Target, adenine phosphoribosyltransferase from a Gemmatimonadota bacterium: MKWDYYRPHIDRRVPGNKVDLTPLCNDAEVRRNLILDLARPFRNVDLDKVASPESLGFILGSAVAQRLNRGFIPFRKGGELPIHRQHRSRISFVDYTNRKKSLEVNKDLIKPGERILIVDDVIDTGTQVKAMIKLIERLQGKVVGVSVLVADRSRKTERLIKTHNVHAIHMALVCE

Starting binder, an 80-residue minibinder: NDDSLEFTLKKEPKNEYTLLERDKETDIEFEYYISKSSLKKPEGAKFTFLFGDYEIVVTKDGKAYAVNKETGKVLEVEVQ

The predicted pose of the binder on its target:
Amino acid sequence: MKWDYYRPHIDRRVPGNKVDLTPLCNDAEVRRNLILDLARPFRNVDLDKVASPESLGFILGSAVAQRLNRGFIPFRKGGELPIHRQHRSRISFVDYTNRKKSLEVNKDLIKPGERILIVDDVIDTGTQVKAMIKLIERLQGKVVGVSVLVADRSRKTERLIKTHNVHAIHMALVCE
Amino acid sequence: NDDSLEFTLKKEPKNEYTLLERDKETDIEFEYYISKSSLKKPEGAKFTFLFGDYEIVVTKDGKAYAVNKETGKVLEVEVQ
């Protein structure tokens, strides 16, 4: 399905430039098509696991993992994993407003040499996806691609898109 | 690229450690916990451990260095 199939389901009543993407998961046919479209670019790619950040990433990525018959690796917001710090890996980054954000994972879920597909809803600045890639690589995993509903193509994301096999159902050109 | 990396070593309870790797270009910081079982105690150092392409060496005087195993480049590690 193309972007015009999905776009009418998006709820724009939220404040700011954000949108509510949860309606895409509500209709069974729309949800099925979305999961198939996210999986399709990678159906012939050798990969071991799918990884996603919370929250909408879990909804999409877990379903894509099931569609591809692969295991799933949830990346939690920092502080959310109920395990001793020796078993977790955490990565933090600072957004342009100087707010520190972080993600963490149970490091035993990533084995050296494993090939990992990242699935999420949106790439905006790409900072979160870049952090996930770095964390996976530091655990000796290999990122084979990134599949998202929407990616902003900008100076901030240009290198990420070119170097990490990023596929988006909608690639939005953003001029600065 | 080694030129954008900064390392900080923090002491934790029970003589364990945290290594922080900050990339100045991306402003991304990776936190790596070092358990006692990961430490090696070679002659001439207080301890060492591996991190990616680096060997982290803590000297007996308490200074720390990151030695790139592929290039031989040495970075200072801030000790806290």
């Amino acid at each position: 399905m193309k972007w015009d199939y999905y776009r009418p389901h998006i709820d724009r009543r939220v404040p700011g430039n954000k949108v509510d993407l949860t309606p895409l998961c509500n209709d069974a046919e729309v949800r099925r098509n979305l999961i198939l479209d996210l999986a399709r670019p990678f159906r012939n790619v050798d990969l071991d696991k799918v990884a996603s950040p919370e929250s909408l990433g879990f909804i999409l990525g877990s379903a894509v993992a099931q569609r591809l018959n692969r295991g799933f690796i949830p990346f939690r917001k920092g502080g959310e994993l109920p395990i001793h710090r020796q078993h977790r890996s955490r990565i933090s980054f600072v957004d342009y407003t100087n707010r520190k954000k972080s993600l963490e994972v149970n490091k035993d879920l990533i084995k050296p040499g494993e090939r990992i597909l990242i699935v999420d809803d949106v790439i905006d600045t790409g900072t979160q996806v870049k952090a996930m890639i770095k964390l996976i690589e530091r655990l000796q995993g290999k990122v084979v691609g990134v599949s998202v509903l929407v990616a902003d193509r900008s100076r901030k994301t240009e290198r990420l898109i070119k170097t990490h096999n990023v596929h988006a159902i909608h690639m939005a050109l953003v001029c600065e | 690229n080694d030129d954008s990396l900064e390392f900080t070593l923090k002491k934790e309870p029970k003589n364990e450690y945290t290594l922080l790797e900050r990339d100045k270009e991306t402003d991304i910081e990776f936190e790596y916990y070092i358990s006692k079982s990961s430490l090696k105690k070679p002659e001439g150092a207080k301890f060492t451990f591996l991190f990616g392409d680096y060997e982290i060496v803590v000297t007996k005087d308490g200074k720390a260095y990151a030695v790139n195993k592929e290039t031989g480049k040495v970075l200072e590690v801030e000790v806290q």

The site combines a target strand, Arg88 to Val94, with neighbouring helices. Binder strand 3 pairs with that strand through backbone hydrogen bonds, from Glu29 to target Ser92 and from Glu31 to target Arg90. Target Ile91, Ala131 and Leu135 form a nonpolar patch amid basic residues, including Arg85, Lys134 and Arg138.

All structures and effects on binding here are a model's presumably reasonable guesses, not measurements. Each mutant is built on the baseline, the best design so far.

## Mutant 1: p.Glu21Ile

Binder Glu21, on strand 2, forms salt bridges with target Lys134 and Arg138. Grafting p.Glu21Ile onto the baseline loosens its predicted grip on the target.

The mutant has no reliable modelled position. Isoleucine cannot pair with either positive charge, which probably explains the loss. Glu21 stays.

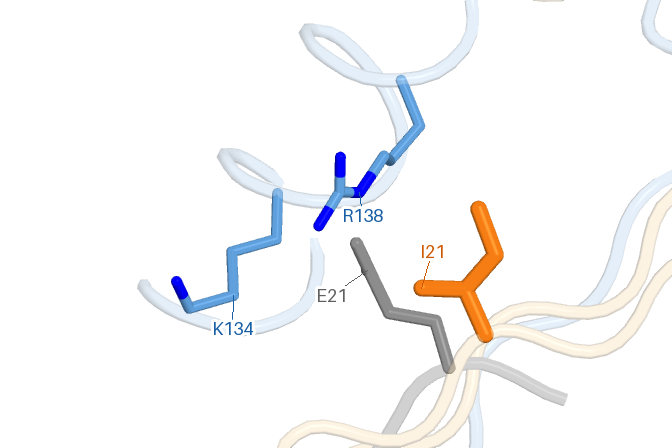
Close-up of p.Glu21Ile, with the old side chain in gray, the new one in orange, and target Lys134 and Arg138 in blue. In every panel, a dashed line is a polar contact in that particular model; some don't hold up in repeat predictions, and the text doesn't count them.

## Mutant 2: p.Tyr33Arg

Binder Tyr33, on strand 3, rests against target Arg85 and Gln86. Under p.Tyr33Arg, the computed affinity moves downward.

No dependable complex emerges. A flat ring gives way to a flexible cation, which target Arg85 may repel. Tyr33 stays.

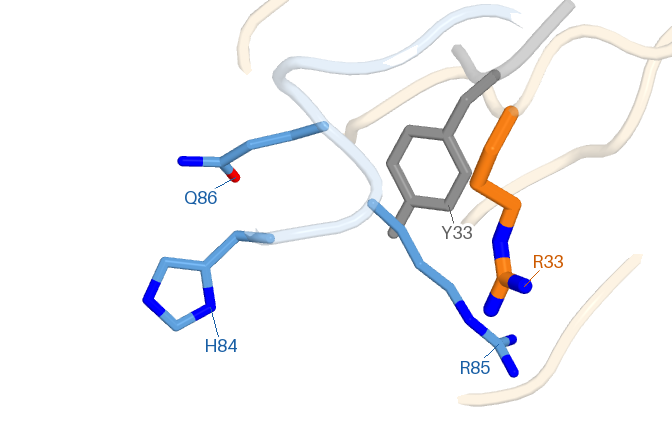
The p.Tyr33Arg substitution beside target His84, Arg85 and Gln86.

## Mutant 3: p.Glu16Asp

Binder Glu16, on strand 2, has no lasting contact with the target. With p.Glu16Asp, the binder is predicted to outperform the baseline.

Asp16 keeps the charge on a shorter side chain and likewise has no steady partner. Elsewhere, binder Asp27 now meets target Val94. The contacts offer no clear explanation, so the effect may be indirect. This mutant becomes the baseline.

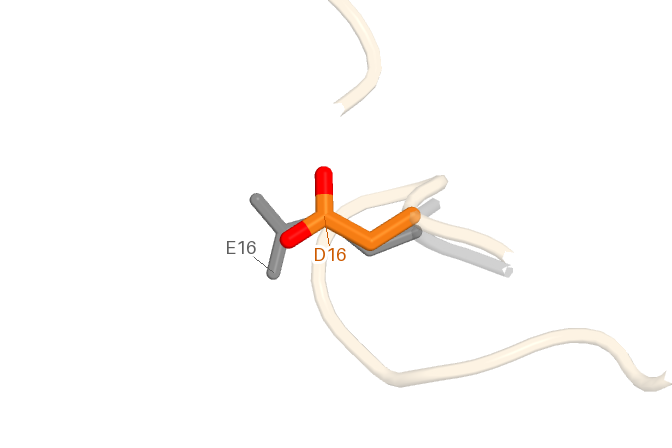
The p.Glu16Asp substitution, with no target residue near enough to draw.

## Mutant 4: p.Phe30Leu and p.Leu50Asn

Binder Phe30, on strand 3, lies against target Ile91, Leu135 and Arg138, while binder Leu50, on strand 4, makes no consistent contact. If p.Phe30Leu and p.Leu50Asn are engineered into this binder, the target is expected to find it a tighter partner.

Leu30 keeps those neighbours and adds target Lys134; Asn50 remains unengaged. Binder Asp23 gains a salt bridge to Lys134, and binder Tyr32 settles against target Lys107 and Leu139. Packing lapses between binder Asp27, Ile28 and Glu31 and target Val94, Ile91 and Arg90, respectively. The smaller leucine may fit better between strand and helix, but neither substitution can be credited alone. Both carry forward.

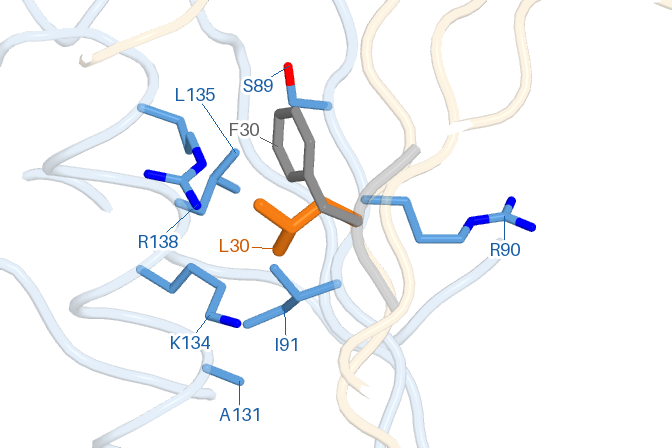
The p.Phe30Leu substitution among target residues including Ile91, Lys134, Leu135 and Arg138.

## Mutant 5: p.Phe51Asp and p.Gly52Gln

Binder Phe51, on strand 4, leans on target Arg138, and the adjoining loop residue Gly52 shares a backbone hydrogen bond with that arginine. Grafting p.Phe51Asp and p.Gly52Gln onto the baseline loosens its modelled grip.

Asp51 touches target Gln140 instead, and Gln52 has no steady partner. Binder Asp16 replaces Glu12 in a salt bridge to target Arg85, and binder Asp23 loses its bridge to target Lys134. Losing either the ring or glycine's backbone freedom could disturb the hold on Arg138. Neither substitution is kept.

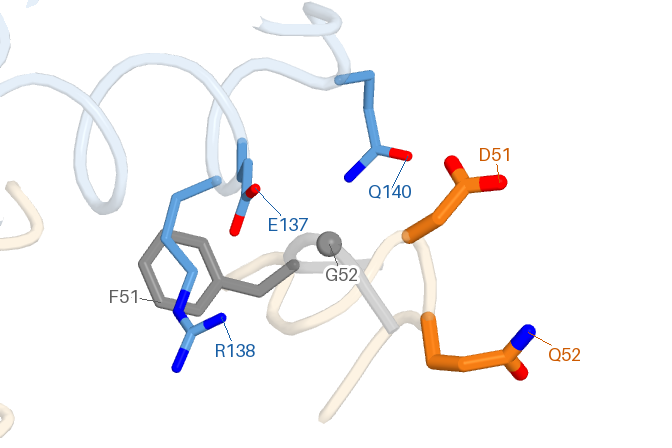
The p.Phe51Asp and p.Gly52Gln substitutions near target Glu137, Arg138 and Gln140.

## Mutant 6: p.Tyr33Ser

Binder Tyr33 still contacts target Arg85 and Gln86, and its backbone now hydrogen-bonds to target Lys107. Under p.Tyr33Ser, the predicted affinity drops.

Ser33 retains the Gln86 and Lys107 contacts and hydrogen-bonds to the backbone of target Arg85, Gln86 and Arg88. Such bonds compete with water and apparently do not repay the loss of the ring's broad surface. The baseline keeps tyrosine.

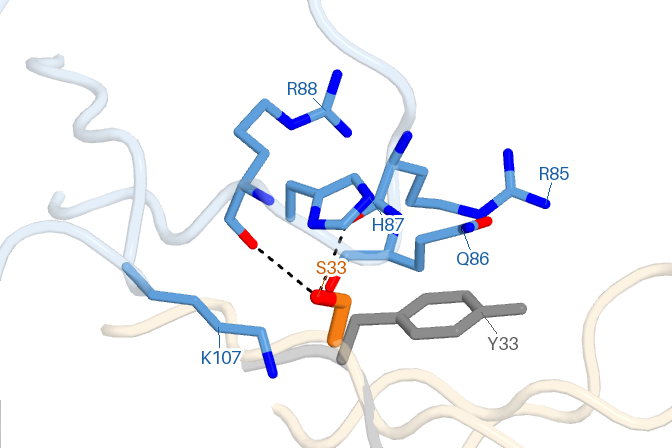
The p.Tyr33Ser substitution with target Arg85, Gln86, His87, Arg88 and Lys107.

## Mutant 7: p.Asp27Ile

Binder Asp27, on strand 3, only grazes target Ser92 and Phe93. Assessed with p.Asp27Ile, the binder falls far short of the baseline in the prediction.

The mutant cannot be placed with confidence, and such faint contacts do not explain so large a loss. Aspartate may support the binder's own shape near the start of the pairing strand. Asp27 stays.

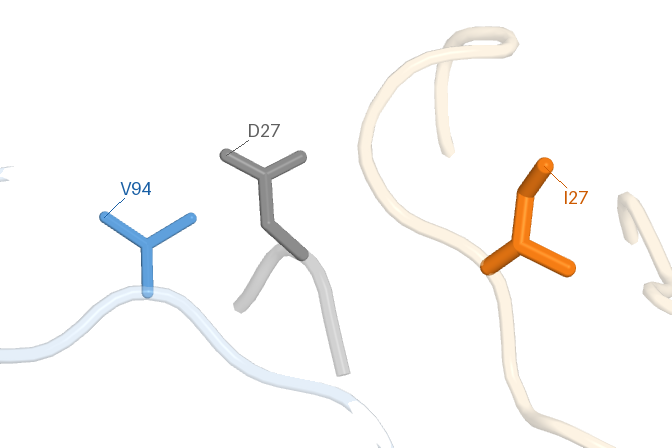
The p.Asp27Ile mutant laid onto the earlier design's pose, near target Val94.

## Mutant 8: p.Tyr32Val

Binder Tyr32, on strand 3, presses against target Lys107 and Leu139. If p.Tyr32Val is engineered in, the target is predicted to find the binder a far tighter partner.

Val32 only brushes target Arg88, Ser89, Lys107, Leu135 and Leu139, and binder Tyr33 loses its backbone bond to Lys107. Added contact is therefore an unlikely cause. Valine favors strand geometry, and its smaller size may let the chains sit together more comfortably. This mutant becomes the baseline.

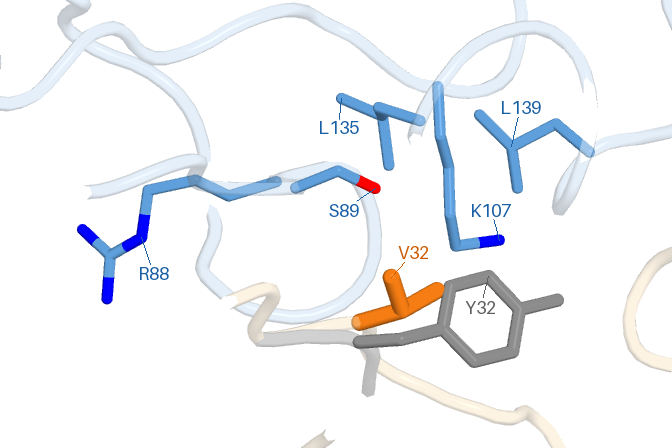
The p.Tyr32Val substitution with target Arg88, Ser89, Lys107, Leu135 and Leu139.

## Mutant 9: p.Leu30Tyr

Binder Leu30 nestles among target Ile91, Lys134, Leu135 and Arg138. Grafting p.Leu30Tyr onto the baseline greatly loosens its computed grip.

Tyr30 hydrogen-bonds to target Ser89 but gives up Lys134. Binder Asp23 also loses its bridge to that lysine, and binder Gly52 and Tyr54 let go of Arg138. The bulky, polar-tipped ring plausibly pushes the binder away from the helix. Leu30 stays.

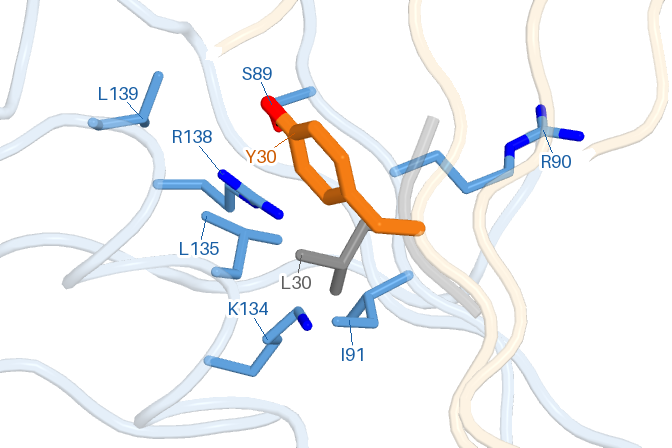
The p.Leu30Tyr substitution among target residues including Ser89, Ile91, Lys134, Leu135 and Arg138.

## Mutant 10: p.Asp23Pro

Binder Asp23, on strand 2, forms a salt bridge with target Lys134. Under p.Asp23Pro, the modelled affinity moves sharply downward.

No trustworthy binding arrangement results. Proline removes both the charge and a backbone hydrogen-bond donor, so a distorted strand may compound the missing bridge. Asp23 stays.

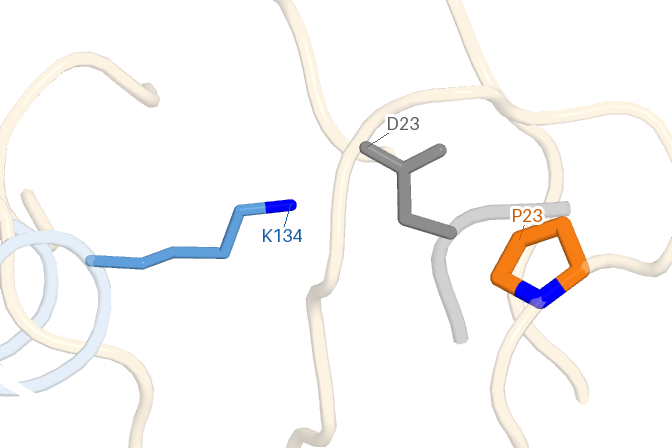
The p.Asp23Pro mutant laid onto the earlier design's pose, beside target Lys134.

## Mutant 11: p.Glu21Leu

Binder Glu21 still pairs with target Lys134 and Arg138. With p.Glu21Leu, the binder is predicted to underperform the baseline by a wide margin.

Its placement on the target is uncertain. Leucine and isoleucine branch differently, yet both lose ground, which points to the missing negative charge more than to shape. The baseline keeps glutamate.

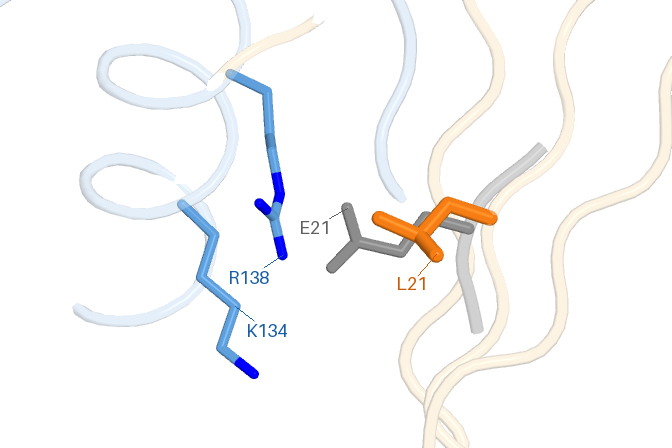
The p.Glu21Leu substitution beside target Lys134 and Arg138.

## Mutant 12: p.Ile28Tyr and p.Tyr33Trp

Binder Ile28, on strand 3, sits against Thr127, Lys130 and Ala131 of a target helix, while binder Tyr33 meets target Arg85 and Gln86. If p.Ile28Tyr and p.Tyr33Trp are engineered in, the target is expected to find the binder a looser partner.

Tyr28 additionally reaches target Ile91, Phe93 and Lys134 and hydrogen-bonds to the Thr127 backbone. Trp33 adds target Lys107. However, binder Asp23 loses its bridge to Lys134, perhaps crowded out by Tyr28. Either larger ring could be responsible, and neither is kept.

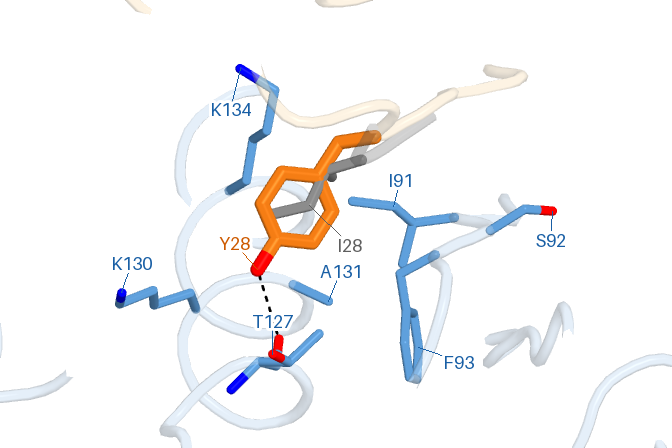
The p.Ile28Tyr substitution among target residues including Ile91, Phe93, Thr127, Lys130, Ala131 and Lys134.

## Mutant 13: p.Glu29Lys and p.Leu30Met

Binder Glu29 pairs its backbone with target Ser92 and its charge with target Lys100; binder Leu30 contacts target Ile91, Lys134, Leu135 and Arg138. Grafting p.Glu29Lys and p.Leu30Met onto the baseline weakens its predicted grip.

Lys29 keeps the backbone bond but not the salt bridge, and Met30 loses Ile91. Binder Ile28 trades its helix contacts for Ile91. Repulsion from Lys100 and a poorer fit of flexible methionine are both plausible, and this mutant cannot separate them. The baseline stands.

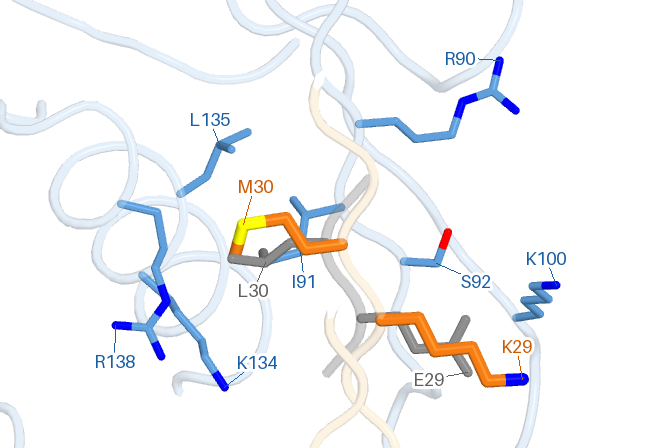
The p.Glu29Lys and p.Leu30Met substitutions with target residues including Ile91, Ser92, Lys100, Leu135 and Arg138.

## Mutant 14: p.Glu29Asp

Binder Glu29, the partner of target Ser92 and Lys100, now changes alone. Under p.Glu29Asp, the computed affinity hardly moves.

The shorter Asp29 preserves the backbone bond but lacks the salt bridge, while binder Thr18 gains a hydrogen bond to target Arg85. The Lys100 bridge seems dispensable, although the new bond may offset its loss. The baseline retains Glu29.

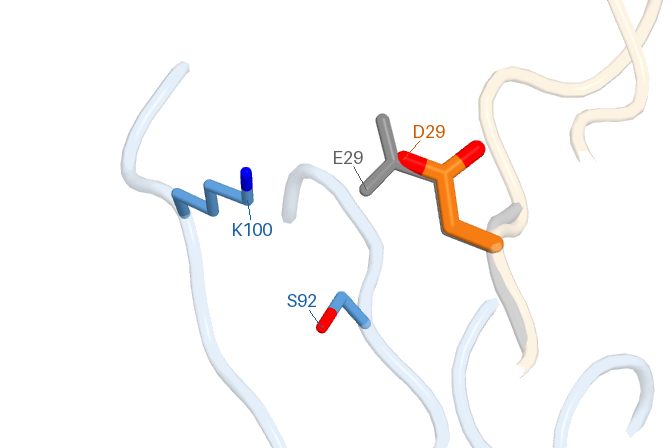
The p.Glu29Asp substitution beside target Ser92 and Lys100.

## Mutant 15: p.Ile28Asp

Binder Ile28 covers target Thr127, Lys130 and Ala131. Assessed with p.Ile28Asp, the binder trails far behind the baseline in predicted binding.

Asp28 contacts target Phe93 in place of the helix, and binder Leu30 loses touch with target Lys134. A short, charged side chain is probably costly to bury against this largely nonpolar surface. Ile28 stays.

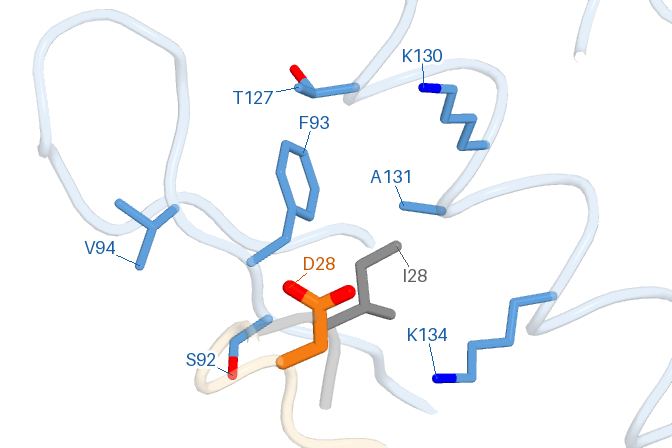
The p.Ile28Asp substitution among target residues including Phe93, Thr127, Lys130, Ala131 and Lys134.

## Final design and target preferences

The best design overall is mutant 8, which carries p.Glu16Asp, p.Phe30Leu, p.Tyr32Val and p.Leu50Asn. Its interface is confidently modelled, and it is predicted to bind far better than the starting binder.

Final sequence: NDDSLEFTLKKEPKNDYTLLERDKETDIELEVYISKSSLKKPEGAKFTFNFGDYEIVVTKDGKAYAVNKETGKVLEVEVQ

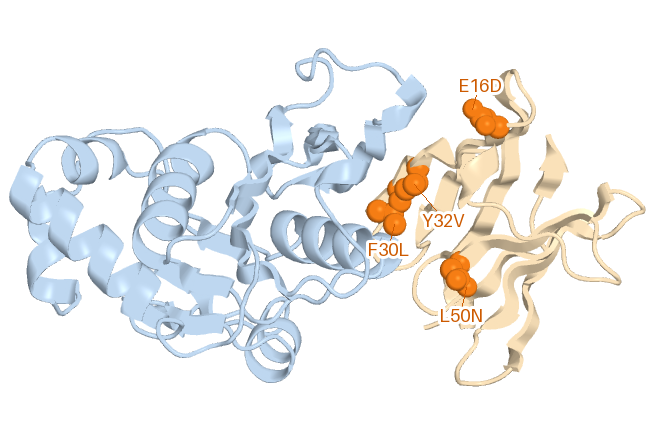
The whole final complex, with the target in pale blue, the binder in pale orange, and side chains that differ from the start as orange spheres.

The predictions favor a binder strand that pairs with target Ser92 and Arg90 through the backbones of positions 29 and 31. Along it they prefer moderately sized aliphatic side chains: isoleucine at 28 against the helix, leucine at 30 on the nonpolar patch, and valine at 32. Tyrosine is favored at 33, against target Arg85 and Gln86, while either acid serves at 29.

Around this strand, the favored design meets positive charge with acids: binder Glu21 and Asp23 at target Lys134, Glu21 also at target Arg138, and binder Glu12, never varied, at target Arg85. Binder Phe51, Gly52 and Tyr54 complete the hold on Arg138. Aspartate is preferred at binder positions 16 and 27, for reasons the contacts leave open.

The predictions argue against nonpolar replacements at binder positions 21 and 27, proline at 23, aspartate at 28, tyrosine at 30 or 32, and arginine or serine at 33. Extra contacts alone are a poor guide, especially when they come at the expense of the grip on target Lys134 and Arg138.